# Building an antibody around a phenylalanine

A phenylalanine sits on a helix of our target, a P-II family nitrogen regulator from an Acholeplasmataceae bacterium, with acidic and basic side chains for neighbours. The binder facing this mixed surface is an antibody Fv. All structures and binding effects described here are computed rather than measured.

Target sequence: MKAVVIVLNDLNYLDEVLEAFVRLGVEGATILDSYGMGKALRDSKSLNYLMKGSIERSIPKETESSKTIFSIVPDNEKADFLIKTIESILYRSESKLVGFLFSLPVSSINPIIKK

Starting design: VH: QVQLVQSGAEVKKPGSSVKVSCKASGYTDTSYFMHWVRQAPGQGLEWIGYIKISNGSTEYNQKFKDKATITADESTNTAYMELSSLRSEDTAVYYCARDGGPFRYWGQGTLVTVSS VL: DIQMTQSPSTLSASVGDRVTITCSASSSVVLLHWYQQKPGKAPKLLIYTINNLLSGVPARFSGSGSGTEFTLTISSLQPDDFATYYCHQTKQVPLTFGQGTKVEVK

Binder residues are marked HC (heavy chain) or LC (light chain) and numbered sequentially along each chain; unmarked residues belong to the target. Each trial applies script-chosen edits to the current lead, the best design so far.

## The light chain and the Phe81 helix

Trial 1. What happens with HC Tyr32Glu, LC Ser28Asn, LC Val30Thr and LC Val93Leu? In order, the old residues graze Lys78, hydrogen-bond to Arg92, nestle against Ser88, Ile89 and Arg92, and brush Arg23.

Prediction: Computed binding goes down, and the starting design stays. The model cannot place this variant reliably, so the cause is unclear.

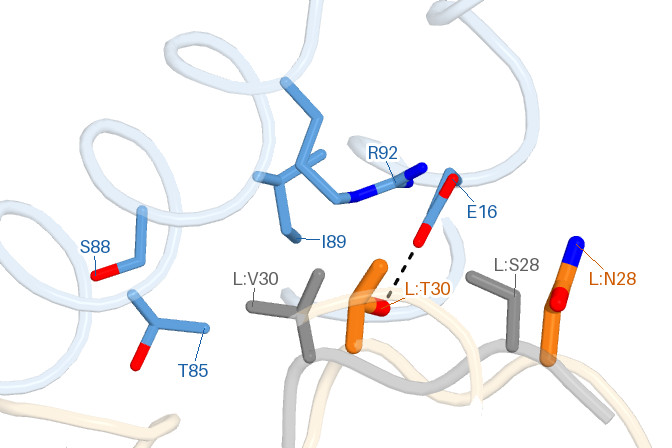
LC Val30Thr and LC Ser28Asn near Ser88, Ile89 and Arg92, with old side chains gray, new ones orange and target residues blue. Dashes in these pictures mark polar contacts in a single prediction; the text follows the consensus of the predictions, so the two can differ.

Trial 2. LC Asn52 rests against Lys84. What does LC Asn52Gly do?

Prediction: Predicted affinity increases, and the edit is kept. Glycine hardly reaches Lys84, but LC Thr49 now contacts that lysine and LC Asn51 hydrogen-bonds to it. Removing the side chain may let these neighbours settle closer.

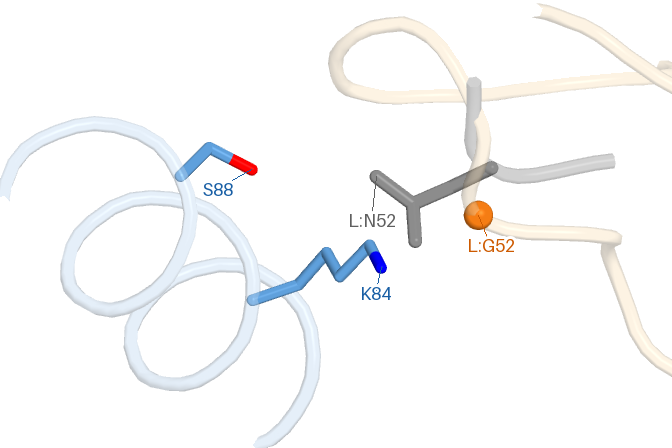
LC Asn52Gly beside Lys84 and Ser88.

Trial 3. How do HC Asp99Ser, HC Gly101Met, HC Arg104Gly and LC Ser28Asp fare? The aspartate has no steady partner, the glycine skims Arg23 and Leu24, and the serine grazes Arg92. The arginine forms salt bridges with Asp75 and Glu77 and leans on Phe81.

Prediction: Predicted binding is far weaker, and the edits are dropped. Without a dependable structure, none can be singled out.

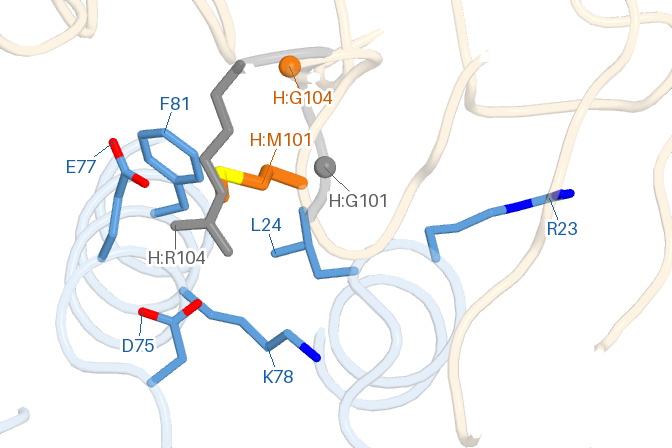
HC Arg104Gly and HC Gly101Met with Arg23, Asp75, Glu77 and Phe81.

Trial 4. HC Phe33 just reaches Gly25, while LC Leu54 lies against Phe81. What follows from HC Phe33Tyr and LC Leu54Tyr?

Prediction: Computed binding goes up sharply, and both edits join the current lead. HC Tyr33 sits more fully against Gly25. LC Tyr54 contacts Phe81 and Glu77, hydrogen-bonding to the latter. Tyrosine plausibly suits this spot by offering a ring to the aromatic neighbour and a hydroxyl to the acidic one, though the two edits' shares cannot be separated. The gain comes despite HC Asp99 approaching the like-charged Asp75.

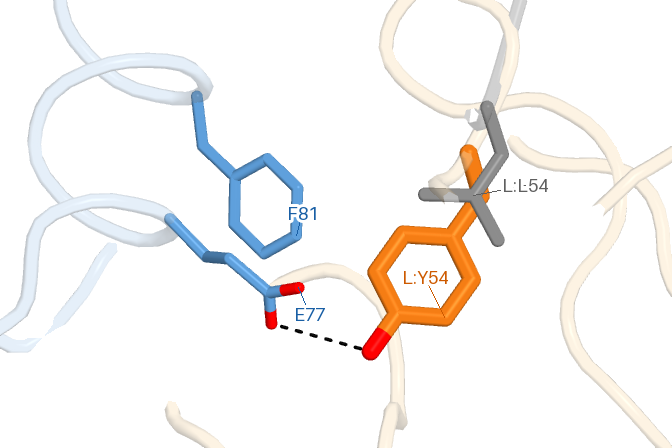
LC Leu54Tyr beside Glu77 and Phe81.

Trial 5. What about LC Val30Ser, LC Leu31Glu, LC Thr49Val and the reversal LC Gly52Asn? The old valine touches Ser88, Ile89 and Arg92, and the leucine touches Arg23, Leu24 and Thr85. The threonine hydrogen-bonds to Thr85 and meets Lys84, which the glycine only brushes.

Prediction: This variant is superior by the score, and all four edits carry forward. LC Ser30 hydrogen-bonds to Ser88 through its backbone, LC Glu31 forms a salt bridge with Arg23, LC Val49 lies against Lys84 and Thr85, and LC Asn52 again rests on Lys84. New hydrogen bonds also link HC Tyr33 to the Val22 backbone and LC Tyr48 to Asp80.

HC Gly101 and LC Asn51 lose hydrogen bonds, while HC Asp99 no longer crowds Asp75. Better charge matching may explain the gain, but the credit belongs to the group.

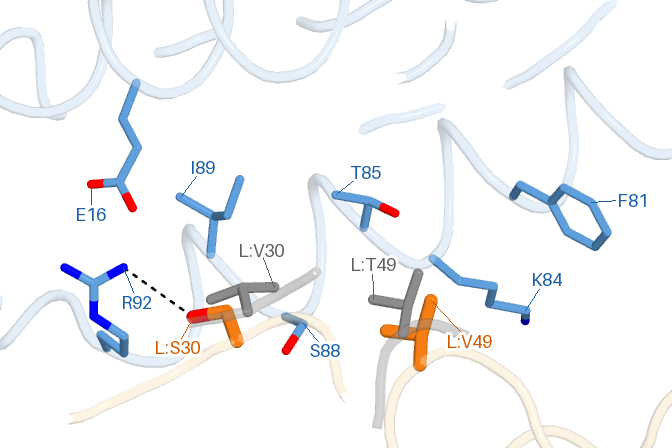
LC Val30Ser and LC Thr49Val along Lys84, Thr85, Ser88 and Ile89.

## Around Arg23 and the Gly25 loop

Trial 6. What comes of HC Tyr32Arg, HC Gly101Pro, LC Asn52Thr and LC Tyr54Phe? HC Tyr32 grazes Lys78, HC Gly101 skims Arg23 and Leu24, LC Asn52 meets Lys84, and LC Tyr54 spans Glu77 and Phe81.

Prediction: The set is predicted to impair binding and is discarded. LC Phe54 keeps the packing but cannot hydrogen-bond to Glu77, and the bond from LC Tyr48 to Asp80 also disappears. These losses may contribute, since the other new residues add little contact.

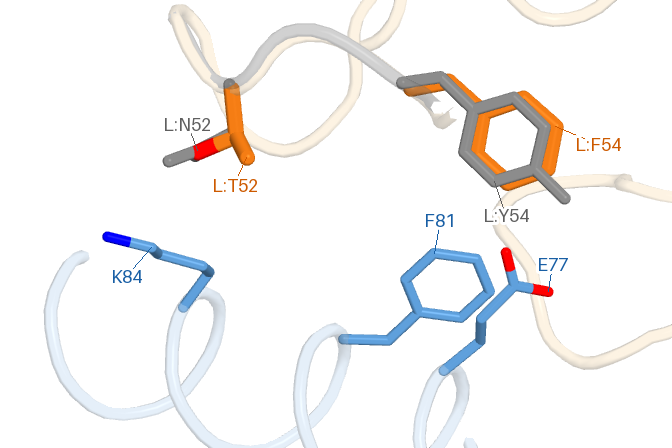
LC Tyr54Phe and LC Asn52Thr with Glu77, Phe81 and Lys84.

Trial 7. HC Gly101 makes only glancing contact with Arg23 and Leu24. How does HC Gly101Ile compare?

Prediction: Predicted affinity decreases, so glycine stays. Isoleucine does press against Arg23, so contacts alone don't explain the result. The loop may need glycine's small size or backbone freedom.

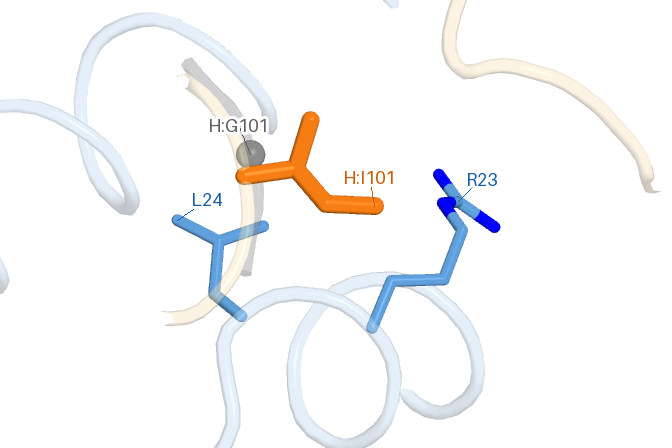
HC Gly101Ile beside Arg23 and Leu24.

Trial 8. HC Ser31 hydrogen-bonds to Glu27, to the Gly25 backbone and, through its own backbone, to Lys78. What does HC Ser31Asn change?

Prediction: Computed binding is about the same, and serine is retained. Asparagine keeps the Gly25 and Lys78 bonds but loses Glu27, suggesting that this particular contact is dispensable.

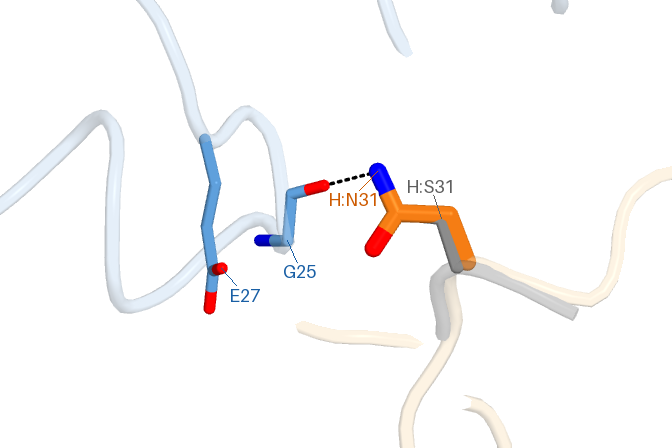
HC Ser31Asn with Gly25 and Glu27.

## The acidic edge beside Phe81

Trial 9. What if HC Ser31Asn, at that same position by Gly25 and Glu27, comes with LC Tyr48Glu? This framework tyrosine hydrogen-bonds to Asp80 and lies across Asp80, Phe81 and Lys84.

Prediction: Computed binding goes down steeply, and the pair is rejected. No reliable structure emerges, but HC Ser31Asn alone is neutral, which points to LC Tyr48Glu. It probably costs ring packing while putting a negative charge near Asp80.

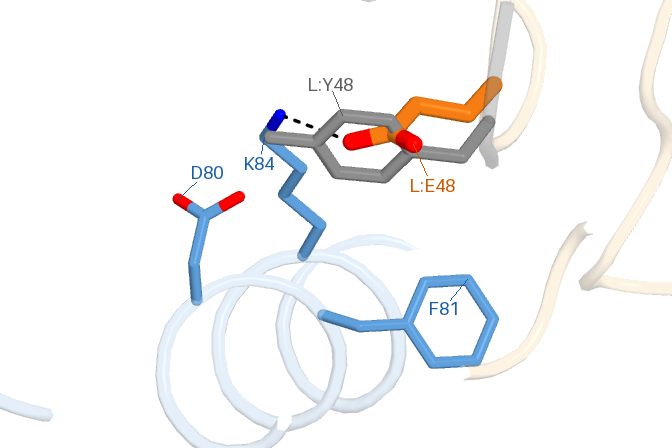
LC Tyr48Glu facing Asp80, Phe81 and Lys84.

Trial 10. HC Asp99 now forms a salt bridge with Lys78, and LC Tyr54 engages Glu77 and Phe81. Where do HC Asp99Ser and LC Tyr54Gln lead?

Prediction: The variant is far inferior by the score, leaving the current lead in place. Neither new residue holds a steady contact, and HC Arg104 loses its bridge to Asp75. New hydrogen bonds elsewhere apparently cannot replace the missing charge pairs and ring.

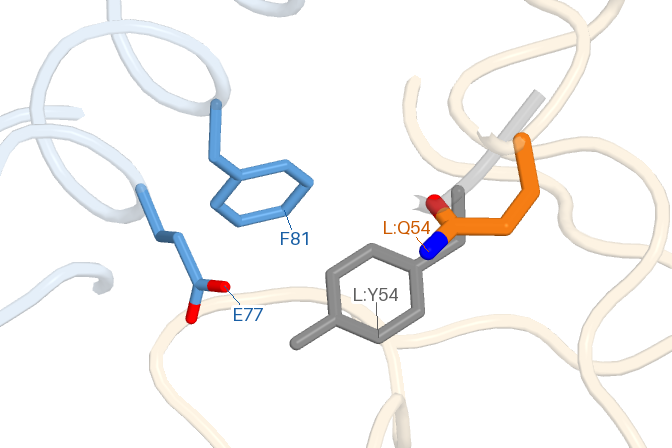
LC Tyr54Gln near Glu77 and Phe81.

Trial 11. HC Arg104 pairs with Asp75 and Glu77 and touches Phe81. What is the effect of HC Arg104Ala?

Prediction: Predicted affinity is essentially unchanged, and arginine stays. Alanine still meets Phe81, while HC Tyr105 picks up a hydrogen bond to Glu77. Either that compensates, or the salt bridges contribute little, as is common for those exposed to water.

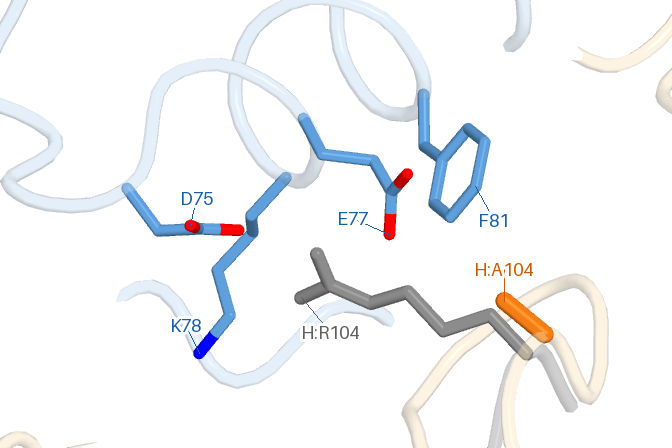
HC Arg104Ala among Asp75, Glu77, Lys78 and Phe81.

Trial 12. In the current lead, HC Tyr105 only brushes Glu77. What does HC Tyr105Leu do?

Prediction: Computed binding holds about level, and the edit is not adopted. Leucine finds no steady partner, but there is probably little to lose here.

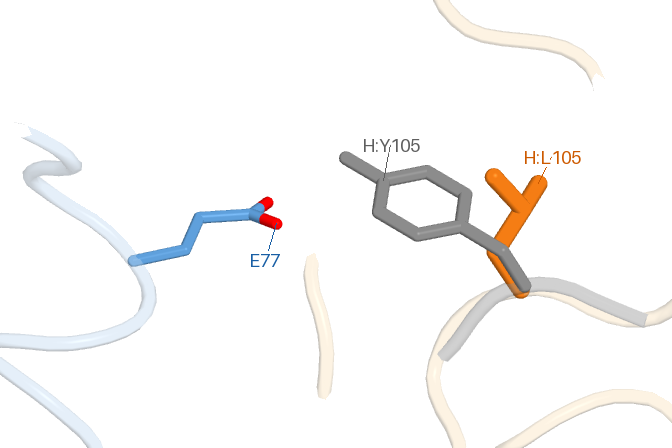
HC Tyr105Leu near Glu77.

Trial 13. How do HC Ser31Gln, HC Arg104Trp, HC Tyr105His and LC Asn52Arg combine? The serine bonds to Gly25, Glu27 and Lys78, the arginine bridges Asp75 and Glu77, the tyrosine grazes Glu77, and the asparagine meets Lys84.

Prediction: Predicted binding is much weaker, and nothing is kept. Added bulk, or a positive charge beside Lys84, could be responsible, but the modelled complex is too uncertain to tell.

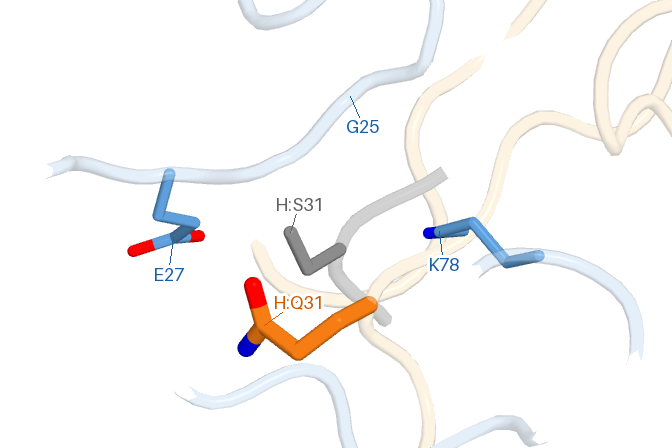
HC Ser31Gln with Gly25, Glu27 and Lys78.

Trial 14. What about HC Tyr27Asn, HC Ser54Tyr, HC Arg104Lys and LC Tyr54Leu? HC Tyr27 has no steady contact, HC Ser54 brushes Glu27, HC Arg104 pairs with Asp75 and Glu77, and LC Tyr54 spans Glu77 and Phe81.

Prediction: Predicted affinity decreases greatly, so the current lead stands. HC Tyr54 gains a hydrogen bond to Glu27 and HC Lys104 keeps the Glu77 bridge, but LC Leu54 loses hold of the target. Since even alanine is tolerated at HC 104, suspicion leans toward the lost light-chain tyrosine, without proof.

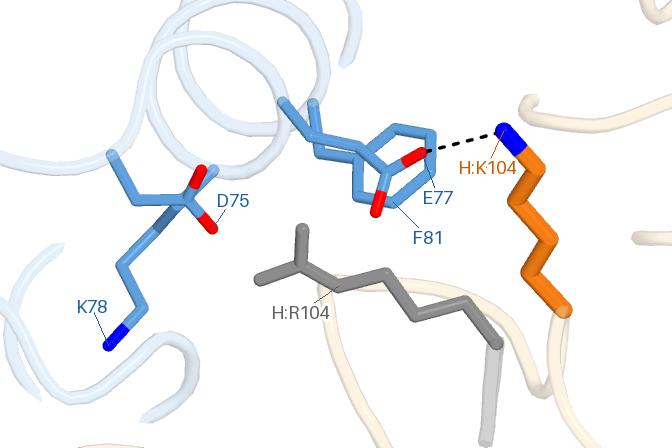
HC Arg104Lys beside Asp75, Glu77, Lys78 and Phe81.

## The charges at Arg23 and Glu27

Trial 15. What happens when HC Gly101Trp replaces the glycine skimming Arg23 and Leu24?

Prediction: The edit is predicted to impair binding and is dropped. Tryptophan contacts both residues and hydrogen-bonds to the Arg23 backbone, yet LC Tyr48 loses its bond to Asp80. As with isoleucine, filling this space may disturb the wider fit.

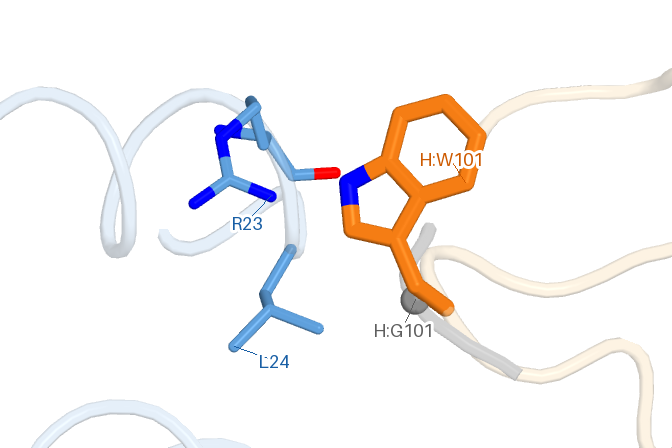
HC Gly101Trp beside Arg23 and Leu24.

Trial 16. LC Glu31 pairs with Arg23 and touches Thr85, while LC Tyr54 engages Glu77 and Phe81. How do LC Glu31Gln and LC Tyr54His fare?

Prediction: Computed binding goes down, and neither edit is kept. Glutamine retains Thr85 but loses the salt bridge; histidine retains the Glu77 hydrogen bond but loses the packing. Either loss could account for the decline.

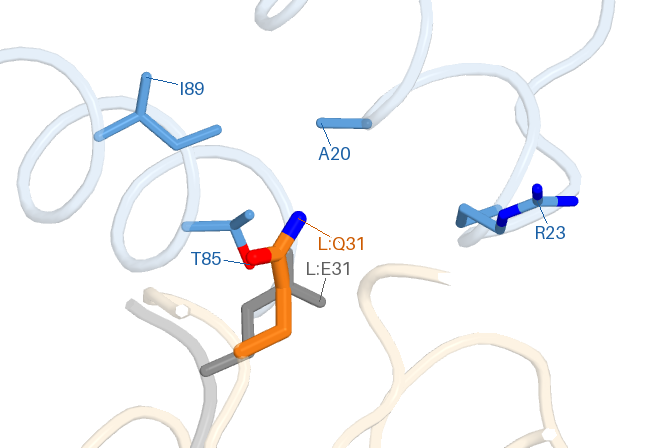
LC Glu31Gln with Ala20, Arg23, Thr85 and Ile89.

Trial 17. HC Tyr27 lacks a steady partner, and HC Ser54 just reaches Glu27. What do HC Tyr27Thr and HC Ser54Lys bring?

Prediction: Predicted binding is about the same, so the current lead remains. HC Lys54 forms a salt bridge with Glu27, perhaps adding little because HC Lys52 already pairs with that acid.

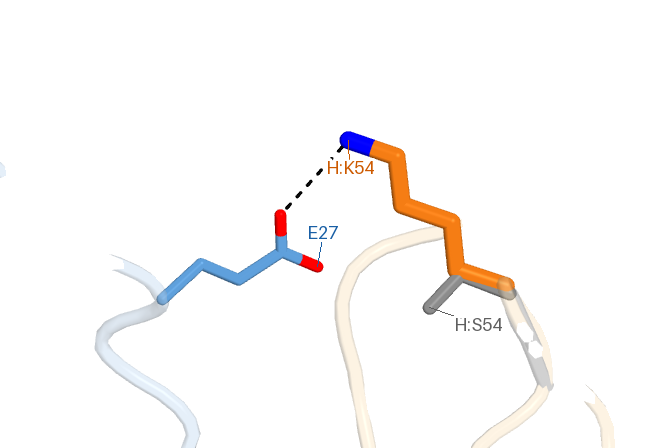
HC Ser54Lys beside Glu27.

Trial 18. What results from HC Ser31Tyr, HC Arg104Gln, LC Asn52Tyr and LC Lys91Asp? The serine bonds to Gly25, Glu27 and Lys78, the arginine bridges Asp75 and Glu77, the asparagine rests on Lys84, and the lysine grazes Arg23.

Prediction: The set is far inferior by the score and is rejected. Two new rings might crowd the interface, but there is no trustworthy structure to check.

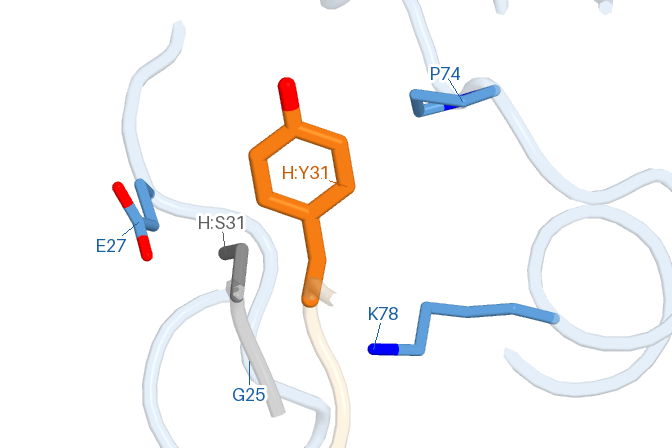
HC Ser31Tyr near Gly25, Glu27, Pro74 and Lys78.

## The whole interface

The best design comes from trial 5. It carries HC Phe33Tyr, LC Val30Ser, LC Leu31Glu, LC Thr49Val and LC Leu54Tyr. Its interface is modelled with confidence, and its predicted binding is far stronger than the starting design's.

Final design: VH: QVQLVQSGAEVKKPGSSVKVSCKASGYTDTSYYMHWVRQAPGQGLEWIGYIKISNGSTEYNQKFKDKATITADESTNTAYMELSSLRSEDTAVYYCARDGGPFRYWGQGTLVTVSS VL: DIQMTQSPSTLSASVGDRVTITCSASSSVSELHWYQQKPGKAPKLLIYVINNLYSGVPARFSGSGSGTEFTLTISSLQPDDFATYYCHQTKQVPLTFGQGTKVEVK

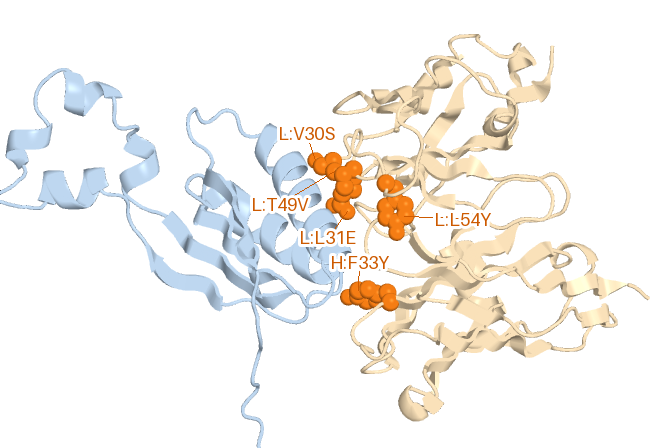
The final complex, with the target pale blue, the binder pale orange and side chains that differ from the start as orange spheres.

The predictions favor tyrosines at LC 48 and LC 54, each offering a ring to Phe81 and a hydrogen bond to a neighbouring acid. Every variant replacing either has weaker predicted binding, though always alongside other edits. They also favor, as parts of combined edits, tyrosine at HC 33 against Gly25, an acid at LC 31 facing Arg23, and compact residues at LC 30 and LC 49 along the helix. HC Asp99, paired with Lys78, looks worth keeping.

HC 104 and HC 105 each tolerate a nonpolar replacement, and HC 31 accepts asparagine. The predictions argue against bulk in place of HC Gly101, an acid at LC 48 near Asp80, and giving up either the ring or the hydroxyl at LC 54.